Client: How does the starting design sit on its target? It is a 70-residue minibinder against an anti-sigma factor antagonist from Actinomycetes.

Target: MPAADQNATPPGFGITLDTDATEPRVVVTGELDLLTSPQLQEALAGLIADKRAQRVVADLTGVTFFDSSALNVVLRAQRQAGEQDVELAVVPSPAVSRVIELTGVAEHLSVSEDPQA

Starting design: PSLEEIKRRILREYGEEKLEKFEEIAEEIEEGPKNEEAFIDVLLELLDEFEGIDADFFLMLVEFFRENFQ

Consultant: It has no reliably predicted position on the target. Every structure and outcome here is computed, and none comes from a binding measurement.

Client: Each round changes the parent, meaning the best binder so far. Is complex formation favoured or disfavoured by I40V/G52R?

Consultant: Disfavoured, as predicted. The binder's Ile40, in helix 3, loses a methyl group, and its loop residue Gly52 gains a long, charged side chain. Neither design has a dependable placement, so contacts cannot explain the loss. The start remains the parent.

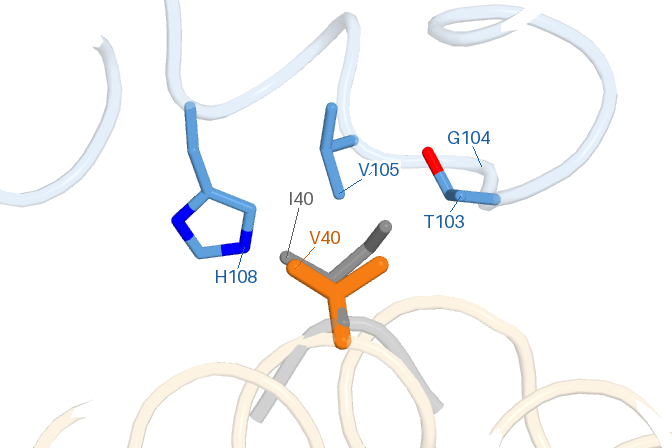
I40V near target Thr103, Val105 and His108, with the old binder laid onto the new pose; the old side chain is gray, the new one orange and target residues blue. Throughout, dashed lines are the polar contacts of just the one model drawn; only those that persist from model to model count as bonds in the text.

Client: Does the I40S/F58H/R66N variant bind less or more avidly than the parent?

Consultant: Less avidly, by prediction. The binder's Ile40 and, in helix 4, Phe58 become more polar, while its Arg66 loses its charge. Less hydrophobic surface may hurt, but the placement is still too uncertain to tell.

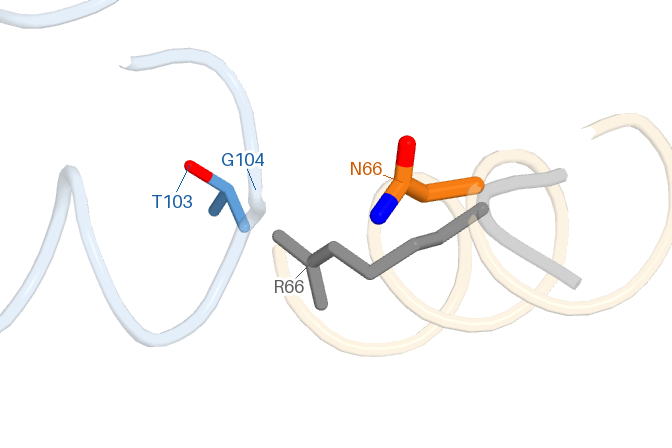
R66N near target Thr103 and Gly104, with the old binder laid onto the new pose.

Client: How would you classify the effect of E36V/I40V/R66Y on affinity: enhancing, neutral or detrimental?

Consultant: Detrimental, in the model. Helix 3 receives two valines, which generally suit helices poorly, and helix 4 an aromatic ring. No clear binding mode emerges to show which change matters, and none is kept.

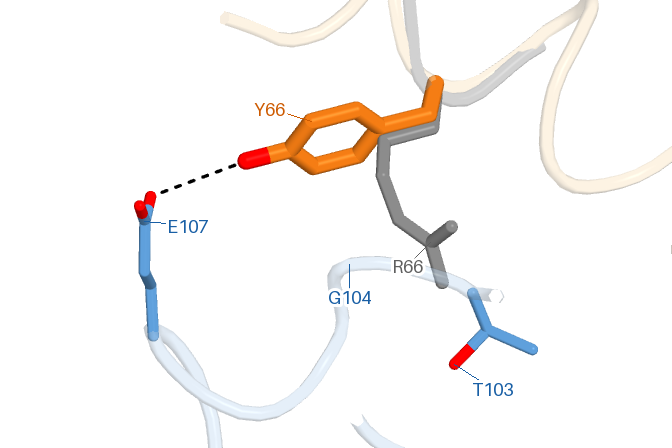
R66Y near target Thr103, Gly104 and Glu107, with the old binder laid onto the new pose.

Client: What's the likely effect of L43I/L44M?

Consultant: Likely no real change in predicted binding, so the parent stays. This variant does take up a defined position, however. On binder helix 3, the flexible Met44 lies against target Leu75 and Arg79, while Ile43 only grazes target Leu75 and Val105.

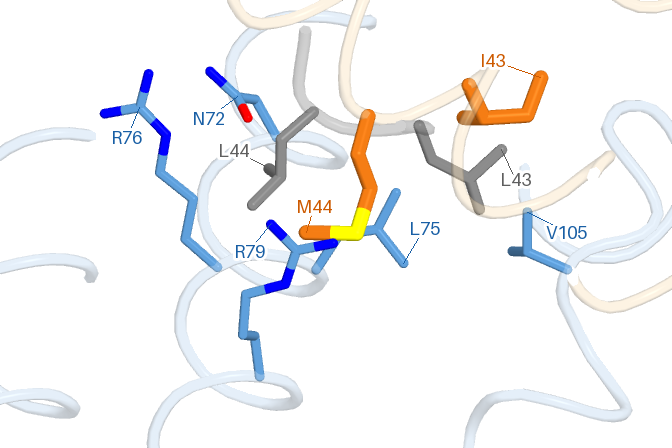
L43I/L44M with target Asn72, Leu75, Arg76, Arg79 and Val105.

Client: For binding, is E37R/L47H an upgrade or a downgrade?

Consultant: A predicted downgrade, and it is dropped. In helix 3, one change reverses a charge and the other replaces leucine with a polar ring. The variant cannot be placed with confidence, leaving the cause open.

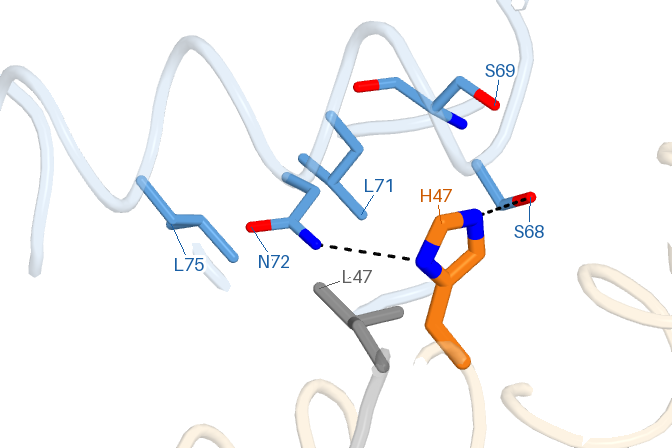
L47H with target Ser68, Leu71, Asn72 and Leu75.

Client: Is complex formation favoured or disfavoured by L44N/F58W?

Consultant: Disfavoured, as computed. The binder's Leu44 turns polar and its Phe58 grows bulkier, but there are no trustworthy contacts to interpret. The start is still the parent.

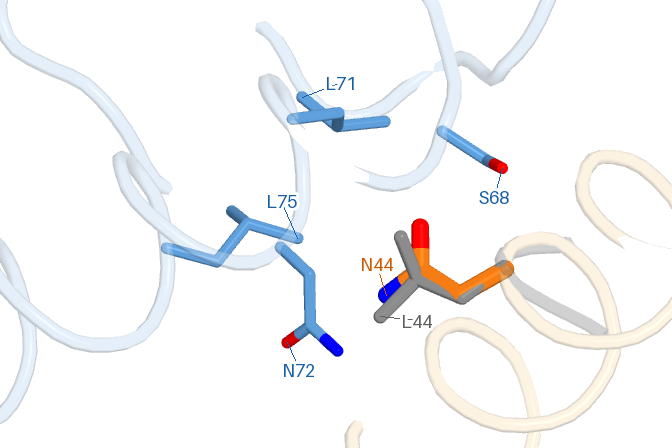
L44N near target Ser68, Leu71, Asn72 and Leu75, with the old binder laid onto the new pose.

Client: Does E36G/L59F bind less or more avidly than the parent?

Consultant: More avidly, the model predicts, and it becomes the parent. The binder now has a defined position, with its Phe59 in helix 4 resting on target Val99, Leu102 and Thr103. Its Gly36 in helix 3 just brushes target His108. A broad aromatic ring plausibly suits that largely nonpolar patch, though the two changes are not tested apart.

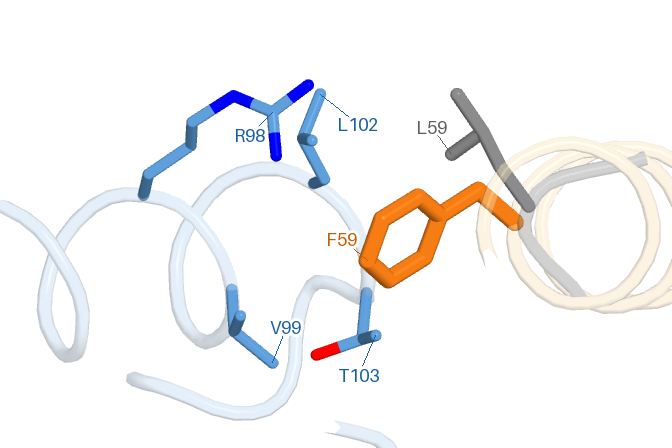
L59F near target Val99, Leu102 and Thr103, with the old binder laid onto the new pose.

Client: Is I40M/L47E enhancing, neutral or detrimental for affinity?

Consultant: Strongly detrimental, by prediction. In the parent, Ile40 sits against target Val105 and His108, and Leu47 against target Ser68, Leu71 and Asn72. The variant loses its defined position and is discarded. Burying a glutamate's charge could be costly, although the methionine may contribute too.

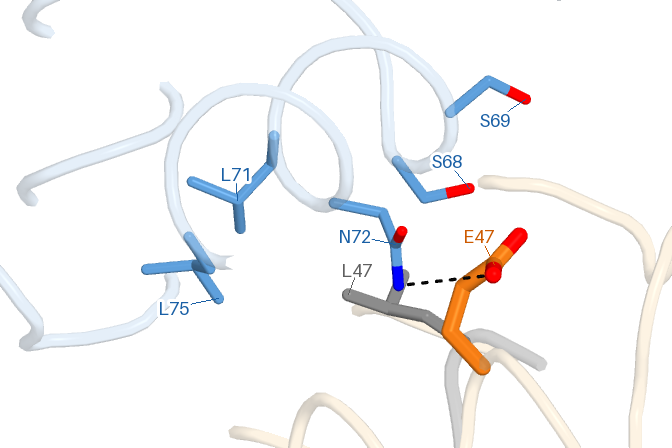
L47E with target Ser68, Leu71, Asn72 and Leu75.

Client: What's the likely effect of F58I/R66Y?

Consultant: Likely a large loss in predicted binding. The parent's Phe58 lies on target Ser68 and Leu71, and its Arg66 hydrogen-bonds to the backbone of target Leu102. With both replaced, the binder no longer docks convincingly. Losing either the ring's coverage or that bond could be responsible, and the parent stands.

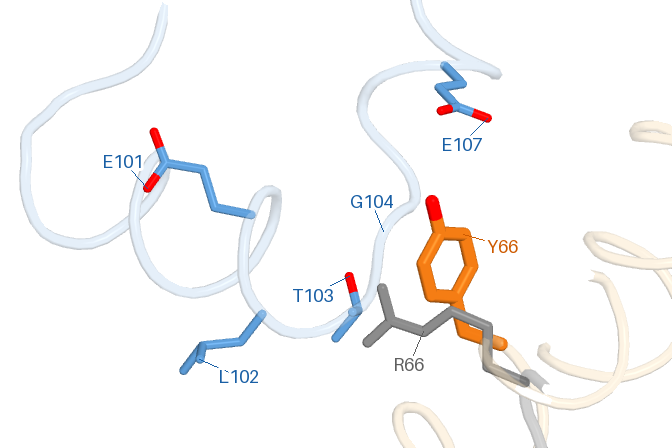
R66Y with target Glu101, Leu102, Thr103 and Gly104.

Client: Is F39Y/A55N an upgrade or a downgrade?

Consultant: A predicted upgrade, and both changes carry forward. In helix 3, the binder's Phe39 only skims the target around Thr103, whereas Tyr39 presses on that residue and hydrogen-bonds to its backbone. In helix 4, Ala55 has no lasting contact, whereas Asn55 meets target Asp67 and bonds to the backbone of target Ser68. The binder's Phe59 and Arg66 also gain contacts. Both new side chains seem to supply polar partners for exposed target backbone, but their shares cannot be separated.

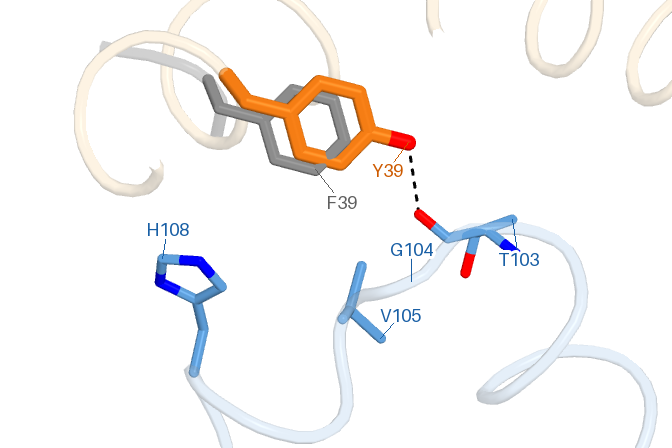
F39Y with target Thr103, Gly104, Val105 and His108.

Client: Is complex formation favoured or disfavoured by E37D/F59S?

Consultant: Disfavoured in the prediction, so it is set aside. Binder position 37 grazes target His108 either way. The parent's Phe59 spans target Asp67, Ser68, Val99, Leu102 and Thr103, while serine scarcely reaches Leu102. That lost packing probably outweighs new contacts made by the binder's Ile53 and Phe58.

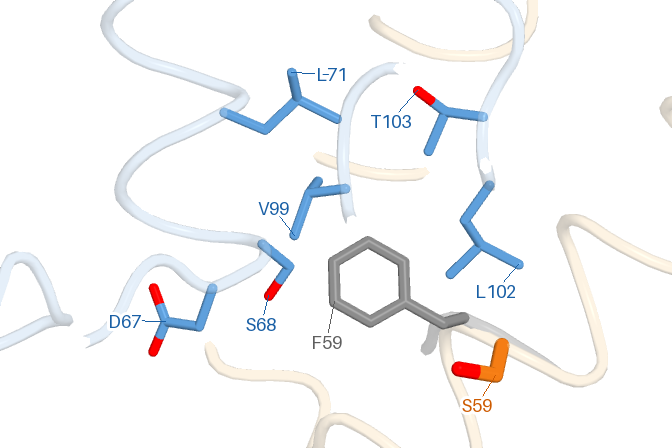
F59S with target Asp67, Ser68, Val99, Leu102 and Thr103.

Client: Does I40H/F59Y bind less or more avidly than the parent?

Consultant: Far less avidly, as modelled. The binder's His40 keeps isoleucine's contact with target His108 but loses Val105. Its Tyr59 still covers target Val99, Leu102 and Thr103 and adds a hydrogen bond to the Ser68 backbone, while binder Asn55 loses its own bond there. Added polarity at either hydrophobic position may be the cost, and neither change is kept.

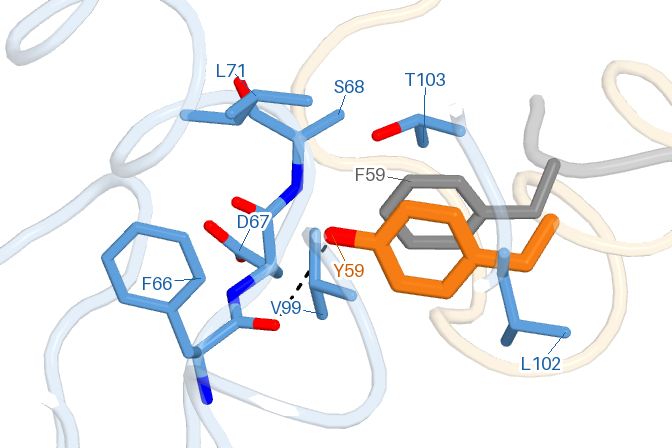
F59Y with target Ser68, Val99, Leu102 and Thr103.

Client: How would you classify L43D/G52F: enhancing, neutral or detrimental?

Consultant: Severely detrimental to predicted affinity. The parent's Leu43 leans on target Leu75, and its Gly52 lightly touches target Leu34 and Ser69. The variant has no reliable placement and is dropped. A charge beside a target leucine could explain that, as could a bulky ring replacing a flexible loop glycine.

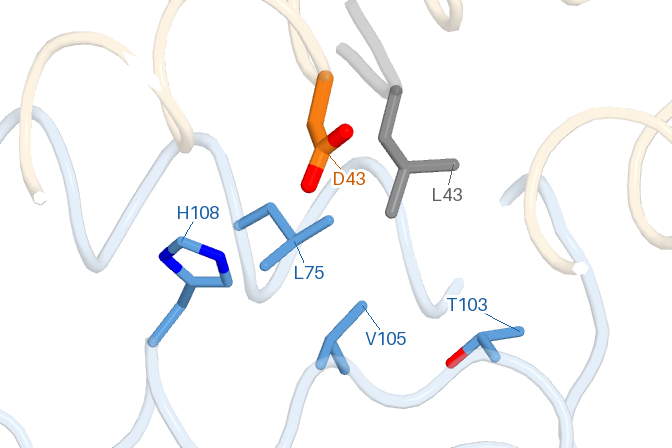
L43D with target Leu75, Thr103, Val105 and His108.

Client: What's the likely effect of L47I/V62A?

Consultant: Likely a gain in binding, by prediction, making this the parent. The binder's Ile47 keeps target Ser68 and Asn72 but gives up Leu71, and its Ala62 in helix 4 meets target Thr103 as valine does. Elsewhere, binder Ile40 gains target Leu75 and Arg79, and the backbone of binder Glu37 hydrogen-bonds to that arginine, while binder Leu43 and Phe59 shed some contacts. The reshaped side chains may let the helices settle differently.

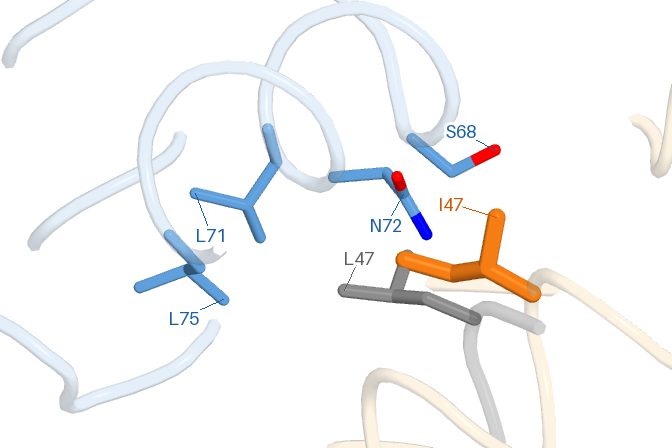
L47I with target Ser68, Leu71, Asn72 and Leu75.

Client: Is G36N/R66T an upgrade or a downgrade?

Consultant: A large predicted downgrade, so the parent stays. Its Gly36 and Arg66 make only glancing contacts, whereas Asn36 hydrogen-bonds to target His108 and Thr66 to the backbone of target Thr103. However, binder Glu37 loses its bond to target Arg79, and binder Tyr39 and Ile40 lose their packing against target Thr103 and Val105, respectively. The new bonds may come at the price of unseating helix 3.

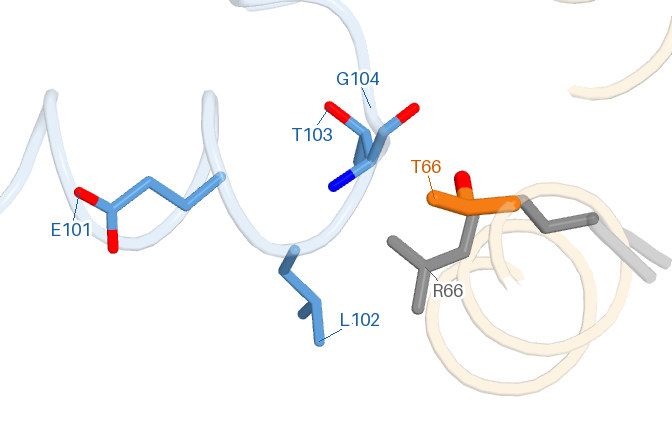
R66T with target Glu101, Leu102, Thr103 and Gly104.

Client: Is complex formation favoured or disfavoured by E20K/D56E?

Consultant: Neither; predicted formation is essentially unaffected. Binder positions 20, in helix 2, and 56, in helix 4, make no persistent target contact before or after, which probably explains the tolerance. The parent is retained.

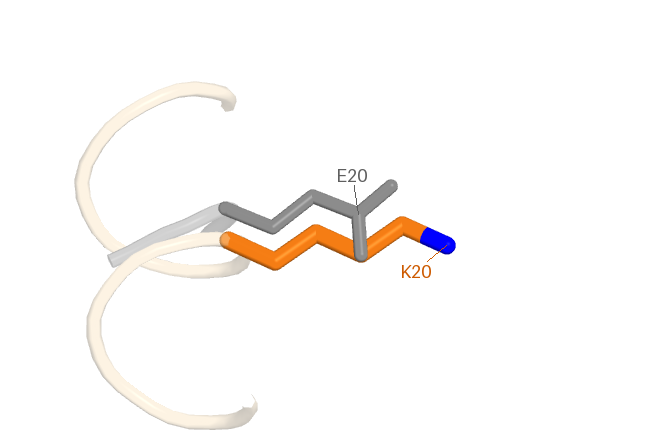
E20K, with no target residue close enough to be drawn.

Client: Does N35T/D54S/F57L bind less or more avidly than the parent?

Consultant: About equally avidly, as computed, and it is not adopted. The binder's loop positions 35 and 54 and helix 4 position 57 stay off the interface in both designs. Its Asn55 loses the bond to target Ser68 with no evident net cost.

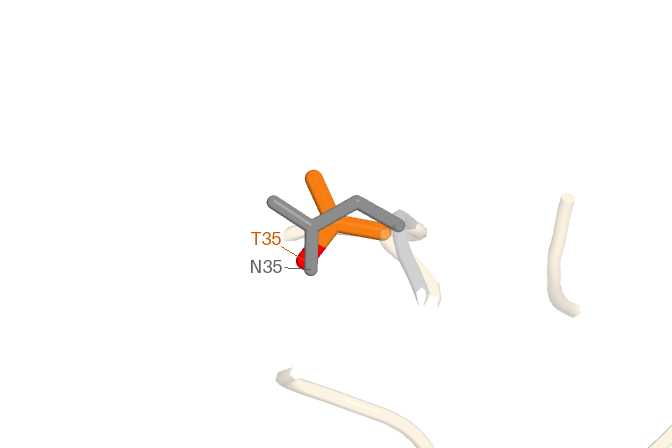
N35T, with no target residue close enough to be drawn.

Client: Is F59L/R66E enhancing, neutral or detrimental?

Consultant: Detrimental to expected affinity, and it is dropped. The binder's Leu59 holds target Val99 and Leu102 but lacks phenylalanine's reach to Thr103. Its Glu66, like the arginine, only skims the target around Leu102 to Gly104. Reduced coverage may matter, as may a negative charge near target Glu101.

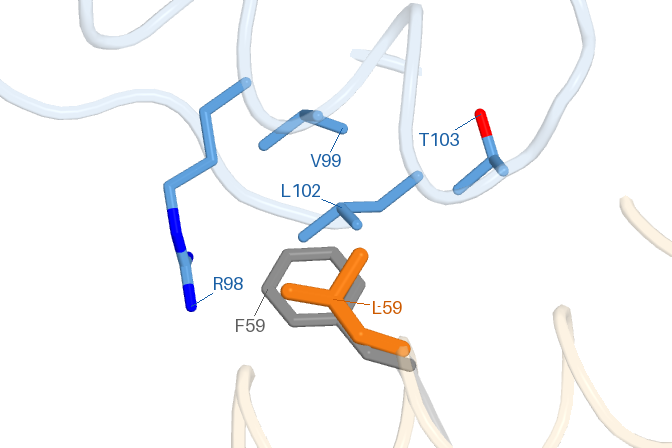
F59L with target Arg98, Val99, Leu102 and Thr103.

Client: What's the likely effect of G32L/N35T/D54S?

Consultant: Likely a gain in predicted binding, and all three changes are kept. None of these binder loop positions steadily touches the target before or after, and binder Asn55 loses its bond to target Ser68, so contacts do not explain the gain. The earlier round with N35T/D54S points toward G32L, but it also includes F57L, so the comparison is not clean.

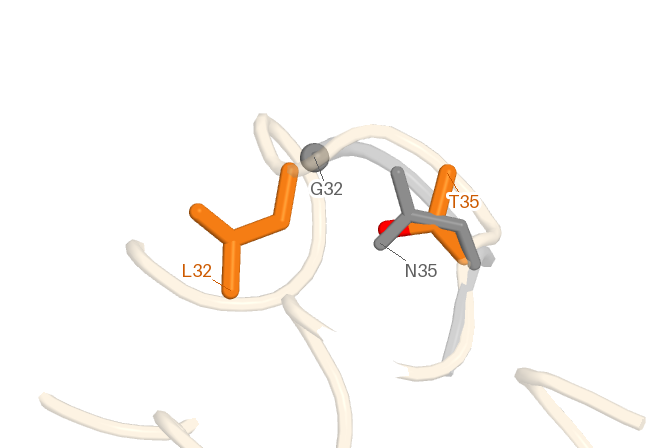
G32L/N35T, with no target residue close enough to be drawn.

Client: Which design is best overall?

Consultant: That one, which carries G32L/N35T/E36G/F39Y/L47I/D54S/A55N/L59F/V62A. It is predicted to bind far better than the start, with a confidently modelled interface.

Final design: PSLEEIKRRILREYGEEKLEKFEEIAEEIEELPKTGEAYIDVLLELIDEFEGISNDFFFMLAEFFRENFQ

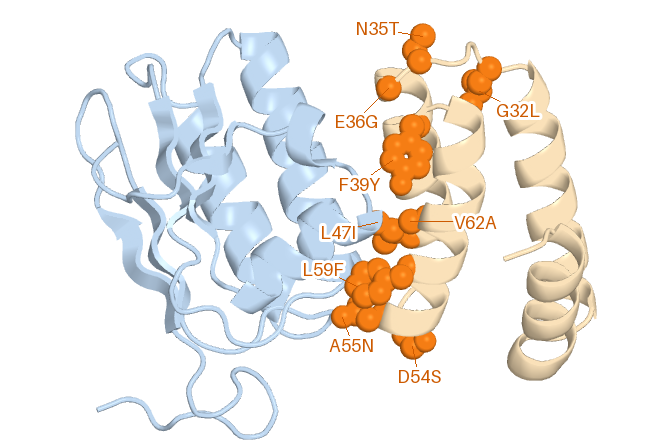
The whole final complex, with the target pale blue, the binder pale orange and side chains that differ from the start as orange spheres.

Client: So what does this target want from a binder?

Consultant: The predictions favour a hydrophobic face on helices 3 and 4, edged with polar contacts. On helix 3, aliphatic Ile40, Leu44 and Ile47 follow the target helix from Ser68 to Arg79, with Ile40 also reaching target Val105 and His108. Beside them, the binder's acidic Asp41 and Asp48 form salt bridges with target Arg79 and Arg76, respectively, though no round tests them.

On helix 4, they favour Phe58 against target Ser68, Leu71 and Thr103, Phe59 over target Val99, Leu102 and Thr103, and a small Ala62 alongside. At the edges, binder Tyr39 and Asn55 hydrogen-bond to the target backbone at Thr103 and Phe66, respectively.

They argue against polar or charged residues at binder positions 40, 43, 44 and 47, against replacing either phenylalanine or Arg66, and against adding hydrogen bonds at the expense of packing. Since every round combines changes, these preferences for single positions remain inferences.